Engineer: The target is the ribosomal silencing factor RsfS from Thermotogota, with this sequence: MRDVLEELRLLLKLMREKEAIDPVVLDMRKTPLPTDYFVIVTANSQIHMGALRDAIVEFFESNGHPLIYFDKGTNYDWLLIDAGDIVVHVFTQRGREFYDLEGLWETTAVRLD

The starting nanobody is: QVQLVESGGALVQPGGSLRLSCAASGFTSSISYDRWYRQAPGKEREWVAYIYSISGRTSYEDSVKGRFTISRDDARNTVYLQMNSLKPEDTAVYYCAKLELDRRYKLDPSWGQGTQVTVSS

All structures and binding effects discussed here are computed predictions, not measurements.

The first variant, numbering sequentially along each chain, has methionine in place of the binder's Tyr33. Is it better, worse or a tie?

Analyst: Better, by prediction. This CDR1 tyrosine hydrogen-bonds to the backbone of target Tyr99 and rests against target Leu104. Methionine gives up those contacts and lies against target Asp100. A flexible side chain may fit here more easily than a ring, though the contacts alone don't explain the gain. This variant becomes the template, the design that further swaps build on.

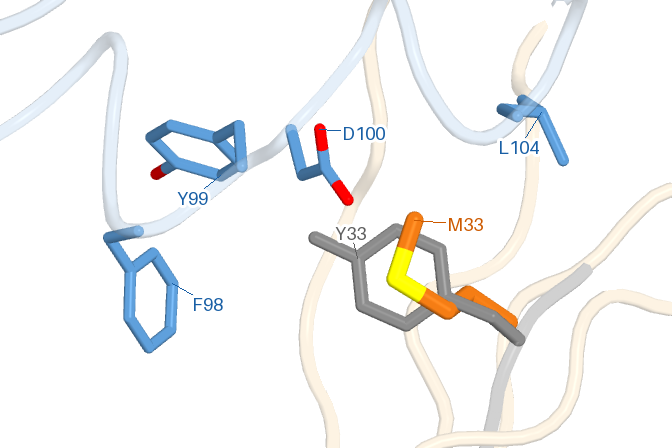
Methionine in place of Tyr33 near target Phe98, Tyr99, Asp100 and Leu104, with the old side chain gray, the new one orange and target residues blue. Throughout, dashed lines are the polar contacts of just the one model drawn; a bond that most other predictions lack is treated as absent in the text.

Engineer: Is histidine in place of the binder's Tyr52 expected to increase affinity?

Analyst: No, a large decrease is expected. In CDR2, tyrosine hydrogen-bonds to target Asp100 and covers target Gly103 and Leu104. Histidine keeps all that and adds a bond to the Gly103 backbone. Elsewhere, binder Tyr37 and Tyr50 gain contacts, while binder Arg35 loses a backbone bond to target Tyr99 and binder Tyr105 leaves target Leu80. These mixed changes don't readily account for the drop.

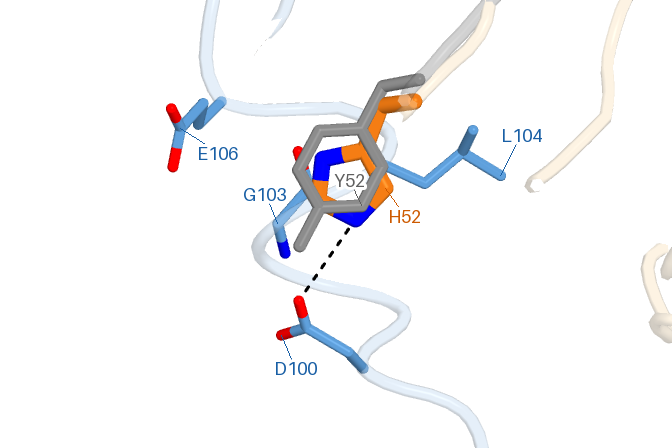
Histidine in place of Tyr52, with target Asp100, Gly103, Leu104 and Glu106.

Engineer: With phenylalanine in place of Met33, leucine in place of Arg35 and tyrosine in place of Ile54, does the binder retain less affinity than the template?

Analyst: Yes, far less is predicted, and no reliable binding arrangement emerges. In the template, Arg35 of CDR1 hydrogen-bonds to the backbone of target Phe98 and Tyr99, which a leucine side chain cannot do. The new rings might also crowd target Asp100 and Trp105, but no swap can be singled out.

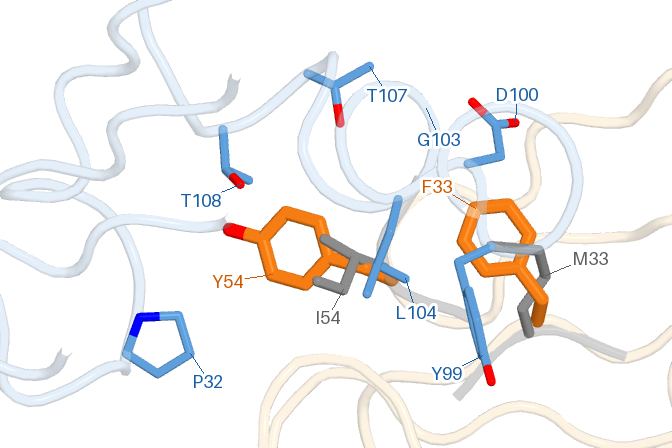
Tyrosine in place of Ile54 and phenylalanine in place of Met33, laid onto the template's pose near target Tyr99, Asp100, Leu104 and Thr107.

Engineer: Would leucine in place of Ile31, lysine in place of Arg57 and methionine in place of Tyr105 be a step backward for this binder?

Analyst: Yes, predicted binding worsens sharply, and the binder's placement becomes uncertain. The template's Ile31 touches target Leu104 and Trp105, and its Arg57 forms a salt bridge with target Glu106. Its Tyr105, in CDR3, nestles among target Leu33, Pro34, Thr35, Phe38, Leu80 and Val87. Losing that ring is the most drastic change chemically, though any of the swaps could contribute.

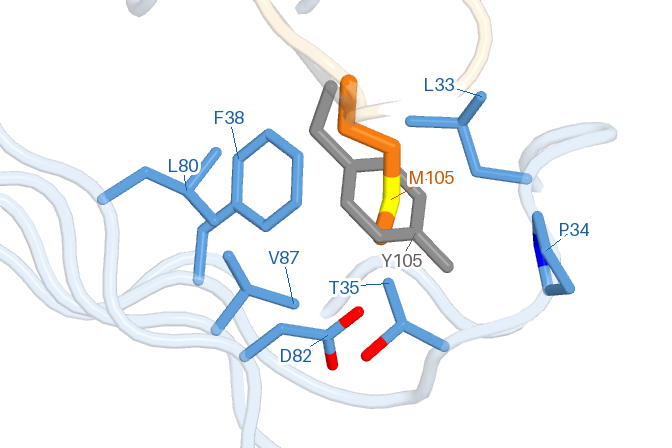
Methionine in place of Tyr105, with target Leu33, Pro34, Phe38, Leu80 and Val87.

Engineer: Do glutamine in place of Met33, glycine in place of Leu99 and valine in place of Pro109 tend to improve or spoil the template's binding?

Analyst: They are predicted to spoil it badly. Binder Leu99, in CDR3, lies against target Phe98 and Tyr99, and glycine makes no lasting contact. Binder Val109 now reaches those rings, and binder Gln33 bonds to the target's Tyr99 backbone. Those gains may not make up for the missing leucine, but the effects are not separated.

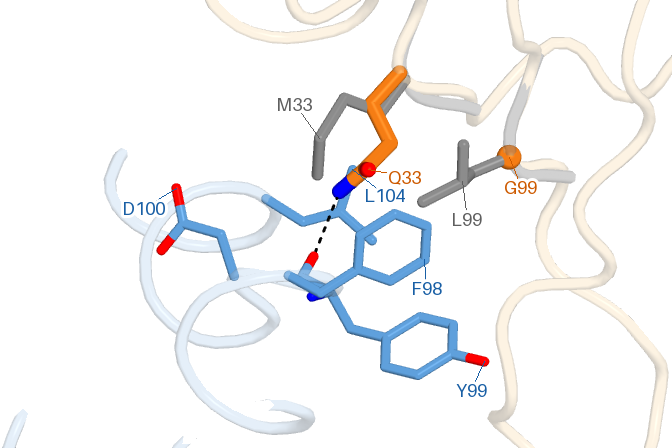
Glutamine in place of Met33 and glycine in place of Leu99, with target Phe98, Tyr99, Asp100 and Leu104.

Engineer: How would you describe the impact on the binder of arginine in place of Ile31, asparagine in place of Arg35 and tryptophan in place of Ser55?

Analyst: Strongly negative, most likely, with no dependable complex predicted. Arginine brings charge to a hydrophobic contact with target Leu104 and Trp105. Asparagine may be too short to reach the target backbone, and tryptophan adds bulk where a small CDR2 serine meets target Thr107. Each is a possible cause.

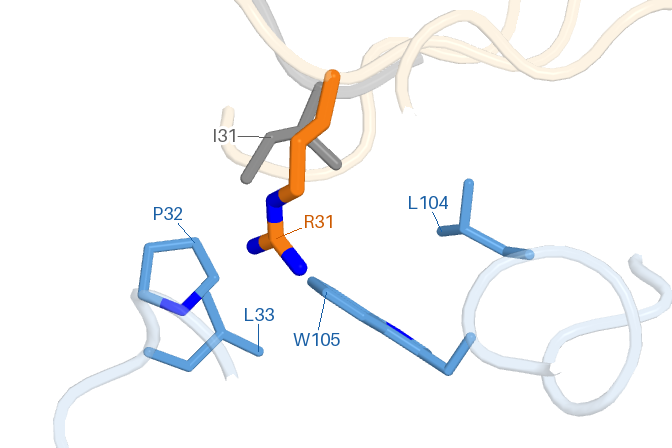
Arginine in place of Ile31, laid onto the template's pose near target Pro32, Leu33, Leu104 and Trp105.

Engineer: Tag the binder with valine in place of Ile31, tyrosine in place of Arg35 and leucine in place of Ile54: better, worse or tie.

Analyst: Worse, by a wide predicted margin, and without a trustworthy model of the complex. The isoleucine swaps keep hydrophobic side chains beside target Trp105. Tyrosine, however, replaces a flexible, charged hydrogen-bond donor with a rigid ring, which makes it a suspect, though an unproven one.

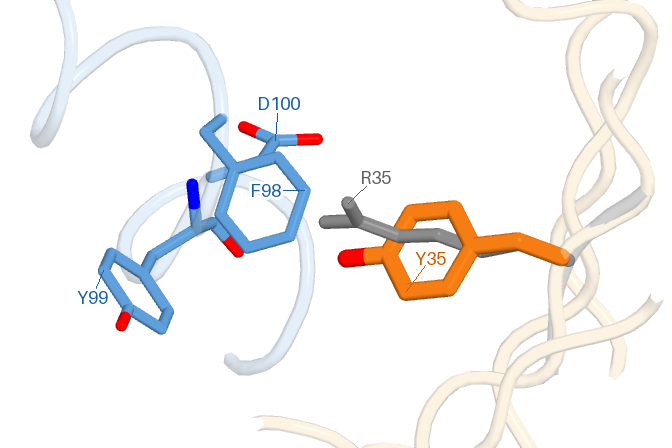
Tyrosine in place of Arg35, laid onto the template's pose near target Phe98, Tyr99 and Asp100.

Engineer: Are tyrosine in place of Arg35, glutamine in place of Tyr50 and serine in place of Lys106 expected to increase the binder's affinity?

Analyst: No, a steep decrease is expected, with no clear way of docking. The template's Lys106, in CDR3, forms a salt bridge with target Asp71, bonds to the backbone of target Trp78, and lies along that residue and target Leu80. Serine has neither the charge nor the reach. Binder Tyr50 only grazes target Asp100, but Arg35 is also gone, so the cause stays open.

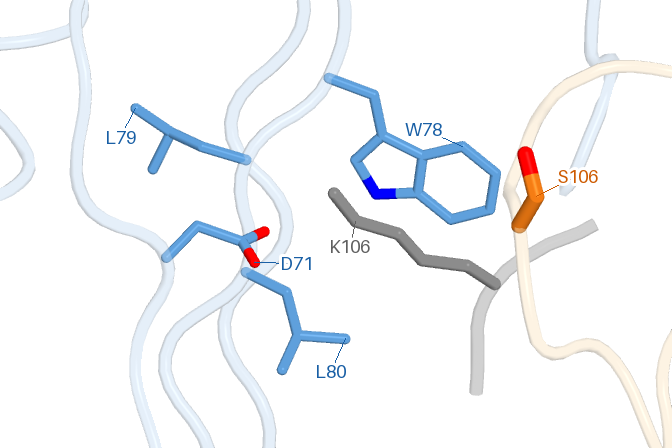
Serine in place of Lys106, laid onto the template's pose near target Asp71, Trp78, Leu79 and Leu80.

Engineer: Does the binder retain less affinity with tryptophan in place of Ile31, isoleucine in place of Arg104 and tyrosine in place of Lys106?

Analyst: Yes, much less in the prediction, which cannot place it with any certainty. Tyrosine cannot keep the salt bridge to target Asp71, isoleucine may miss the contact that CDR3's Arg104 makes with target Tyr69, and tryptophan may be too large beside target Leu104 and Trp105.

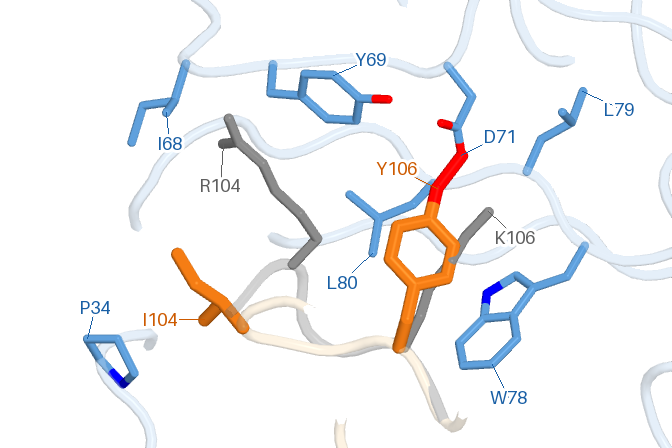
Tyrosine in place of Lys106 and isoleucine in place of Arg104, with target Tyr69, Asp71, Trp78 and Leu80.

Engineer: Would tyrosine in place of Met33, threonine in place of Ser55 and serine in place of Leu107 set the binder back?

Analyst: Yes, modelled binding falls a long way, and no convincing complex forms. Tyrosine undoes the earlier favorable swap, and threonine adds a methyl group near target Thr107. Binder Leu107, in CDR3, sits among target Trp78, Tyr99 and Leu104, a hydrophobic patch that a small polar serine probably covers poorly. Their separate costs here are unknown.

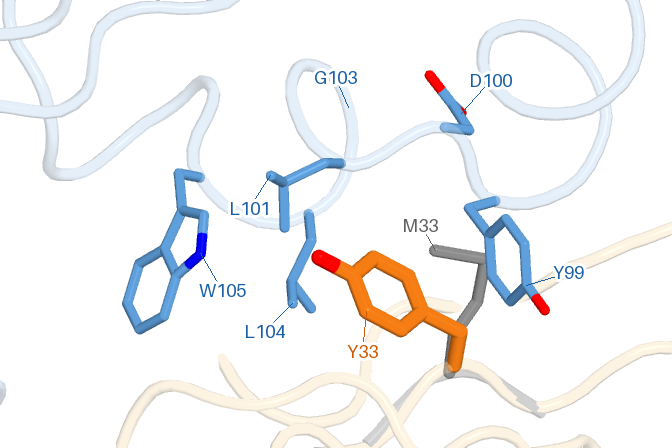
Tyrosine in place of Met33, laid onto the template's pose near target Tyr99, Asp100, Leu104 and Trp105.

Engineer: Does isoleucine in place of the binder's Leu107 tend to improve or spoil binding?

Analyst: It tends to spoil it, according to the prediction. Isoleucine still meets target Trp78 and Tyr99 but trades target Leu104 for Leu101, while binder Met33 shifts from target Asp100 to Leu104. Since leucine and isoleucine are the same size, the position of the branch seems to matter.

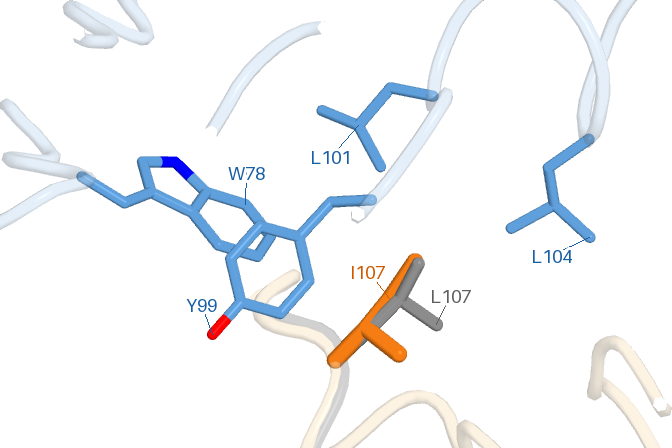
Isoleucine in place of Leu107, with target Trp78, Tyr99, Leu101 and Leu104.

Engineer: What is the impact of arginine in place of the binder's Ser30?

Analyst: Negligible, most likely, as predicted binding is about the same. Neither side chain at this CDR1 position holds a contact with the target, which may be why. Binder Tyr105 loses touch with target Leu80 at no evident cost. The template stays as it is, carrying only the methionine swap.

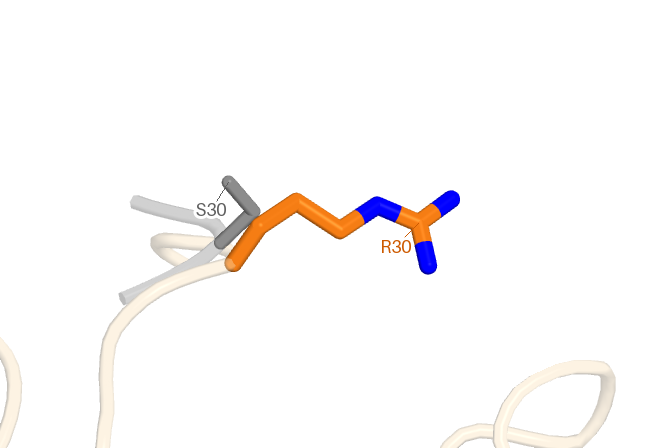
Arginine in place of Ser30, with no target residue close enough to be drawn.

Engineer: Better, worse or tie for the binder with asparagine in place of Arg57, valine in place of Tyr105 and leucine in place of Lys106?

Analyst: Far worse, as computed, with the bound position unresolved. The swaps remove the positive charges that pair with target Glu106 and Asp71, along with the ring that lies against target Pro34 and Phe38. Any of these losses could matter.

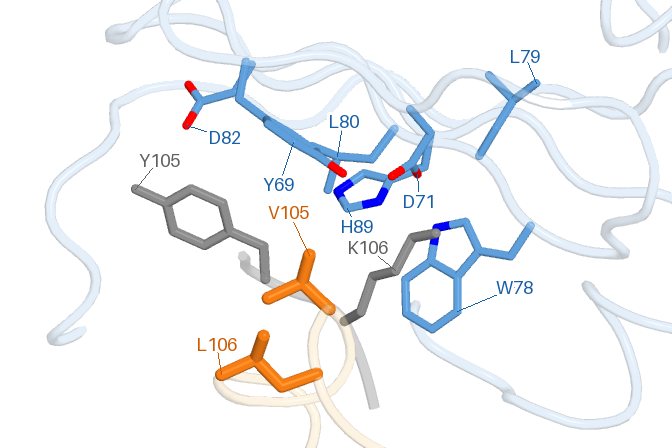
Valine in place of Tyr105 and leucine in place of Lys106, laid onto the template's pose near target Tyr69, Asp71, Trp78 and Leu80.

Engineer: Is glycine in place of the binder's Tyr105 expected to increase affinity?

Analyst: No, a large decrease is expected, and this swap alone leaves no credible complex. Tyrosine spans the target's loop at Leu33 to Thr35 and its strand residues Phe38, Leu80 and Val87, while bonding to the Pro34 backbone. Glycine presumably leaves that pocket empty and may loosen CDR3 too.

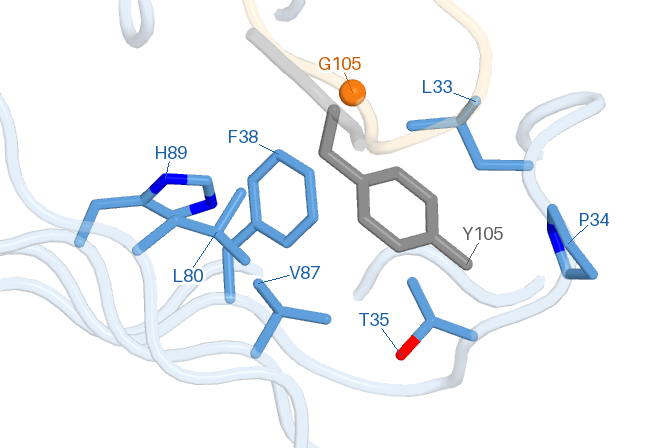
Glycine in place of Tyr105, with target Leu33, Pro34, Thr35, Phe38, Leu80 and Val87.

Engineer: Does the variant with phenylalanine in place of binder Leu107 retain less affinity than the template?

Analyst: Yes, it is predicted to retain far less, and its docking is unreliable. Phenylalanine is hydrophobic too, but its ring may not fit among target Trp78, Tyr99 and Leu104. Together with the isoleucine result, this suggests the site favors leucine's particular shape.

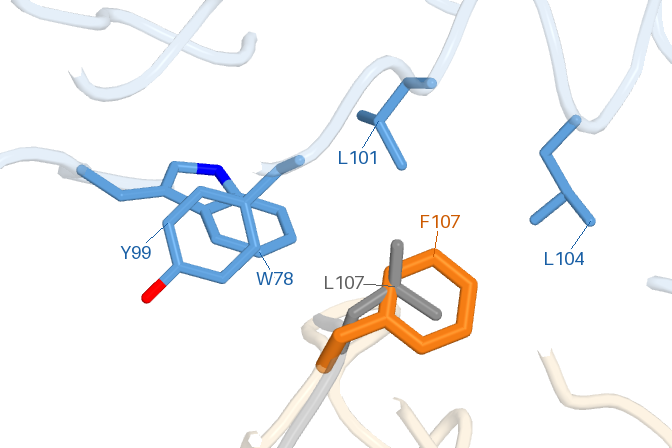
Phenylalanine in place of Leu107, with target Trp78, Tyr99, Leu101 and Leu104.

Engineer: Would valine in place of Leu99 be a step backward for this binder?

Analyst: Yes, a big one in the prediction, which finds no well-defined binding mode. Leucine reaches the rings of Phe98 and Tyr99 on a target helix. Valine is a carbon shorter and may fall short of them, which fits the contact lost earlier with glycine.

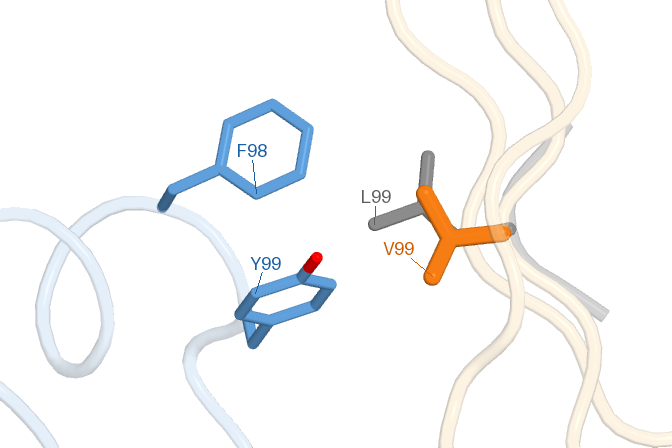
Valine in place of Leu99, with target Phe98 and Tyr99.

Engineer: Do isoleucine in place of Met33, leucine in place of Ile54 and serine in place of Asp102 tend to improve or spoil the template's binding?

Analyst: They are predicted to improve it greatly. Binder Ile33 keeps the contact with target Asp100, binder Leu54 keeps the one with target Trp105, and each now reaches target Leu104. Position 102, in CDR3, has no persistent target contact before or after. Elsewhere, binder Tyr52 settles against target Asp100 and binder Pro109 against target Phe98, while binder Arg35 loses its bond to target Tyr99 and binder Leu101 leaves target Leu33.

Fuller burial of target Leu104 is a plausible reason, but no swap can take the credit alone, and Leu54 also appears in an earlier variant that fares badly. All three swaps carry forward into the new template.

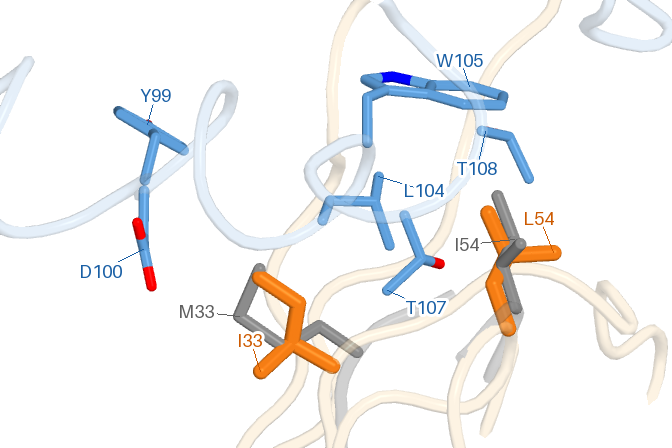
Leucine in place of Ile54 and isoleucine in place of Met33, with target Tyr99, Asp100, Leu104 and Trp105.

Engineer: How would you describe the impact on the binder of glycine in place of Arg104, arginine in place of Tyr105 and valine in place of Pro109?

Analyst: Very negative, the prediction suggests. Glycine drops the contact with target Tyr69, while valine keeps proline's contacts with target Phe98 and Tyr99. The new arginine retains the backbone bond to target Pro34 and adds a salt bridge to target Asp82, but no longer presses against target Leu33, Pro34 or Leu80. Binder Leu54 and Leu107 also lose contacts. The charge pair apparently does not offset the combined losses.

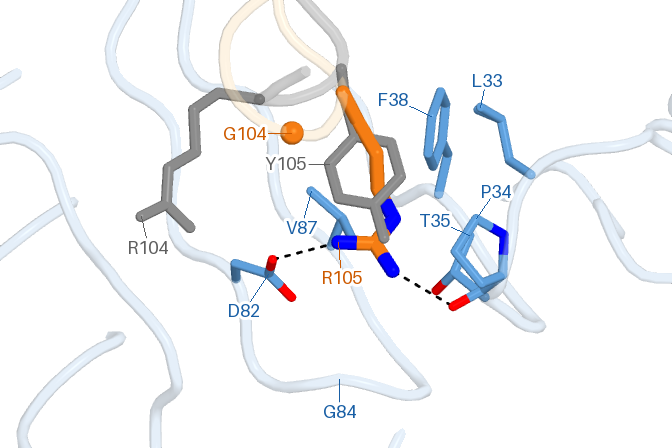
Arginine in place of Tyr105 and glycine in place of Arg104, with target Pro34, Thr35, Phe38, Asp82 and Val87.

Engineer: Tag the variant with only arginine in place of binder Tyr105: better, worse or tie.

Analyst: Much worse, by prediction, and the binder has no secure placement. This swap is therefore harmful by itself, despite target Asp82 nearby. As with methionine, valine and glycine, the likely trouble is the loss of a broad ring from a mostly hydrophobic pocket.

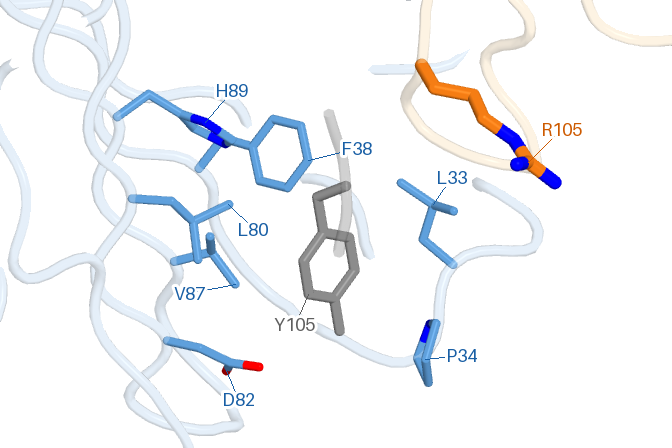
Arginine in place of Tyr105, laid onto the template's pose near target Leu33, Pro34, Phe38, Leu80 and Asp82.

Engineer: Which design comes out best overall?

Analyst: The one with isoleucine in place of the original Tyr33, leucine in place of Ile54 and serine in place of Asp102. It is predicted to bind far better than the starting nanobody, and its interface is modelled with confidence.

Its sequence is: QVQLVESGGALVQPGGSLRLSCAASGFTSSISIDRWYRQAPGKEREWVAYIYSLSGRTSYEDSVKGRFTISRDDARNTVYLQMNSLKPEDTAVYYCAKLELSRRYKLDPSWGQGTQVTVSS

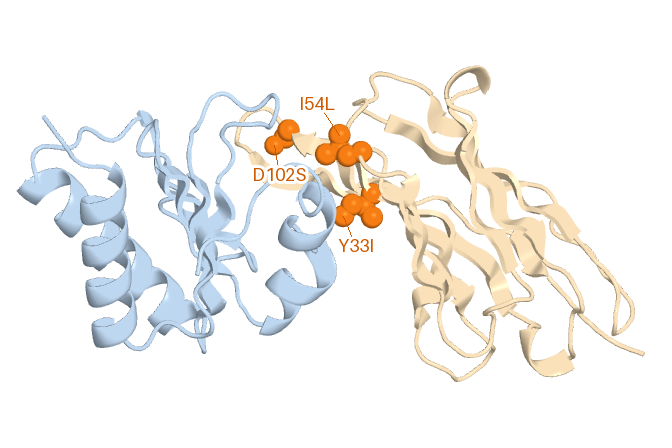
The whole final complex, with the target pale blue, the binder pale orange and the side chains that differ from the start as orange spheres.

Engineer: What does this target want from a binder?

Analyst: The predictions favor closely fitted hydrophobic side chains, with the clearest evidence in CDR3. Binder Tyr105 supplies a hydrogen-bonding ring for the pocket around target Pro34 and Phe38. Binder Leu107 fits among target Trp78, Tyr99 and Leu104, and binder Leu99 reaches target Phe98 and Tyr99. In CDR2, tyrosine is strongly preferred to histidine at position 52, beside target Asp100.

They also favor medium-sized aliphatic residues at binder positions 31, 33 and 54, around target Leu104 and Trp105. Long, positively charged side chains look worth keeping at binder Arg35, for the target's Phe98 backbone, and at binder Arg57 and Lys106, for target Glu106 and Asp71. Apart from methionine at 33, that evidence comes from combined swaps and is less certain.

The predictions argue against removing the ring at binder position 105, shortening the leucine at 99, or enlarging or rebranching the one at 107. On this surface even a conservative swap can be costly, and an extra hydrogen bond or salt bridge is no assurance of better predicted binding.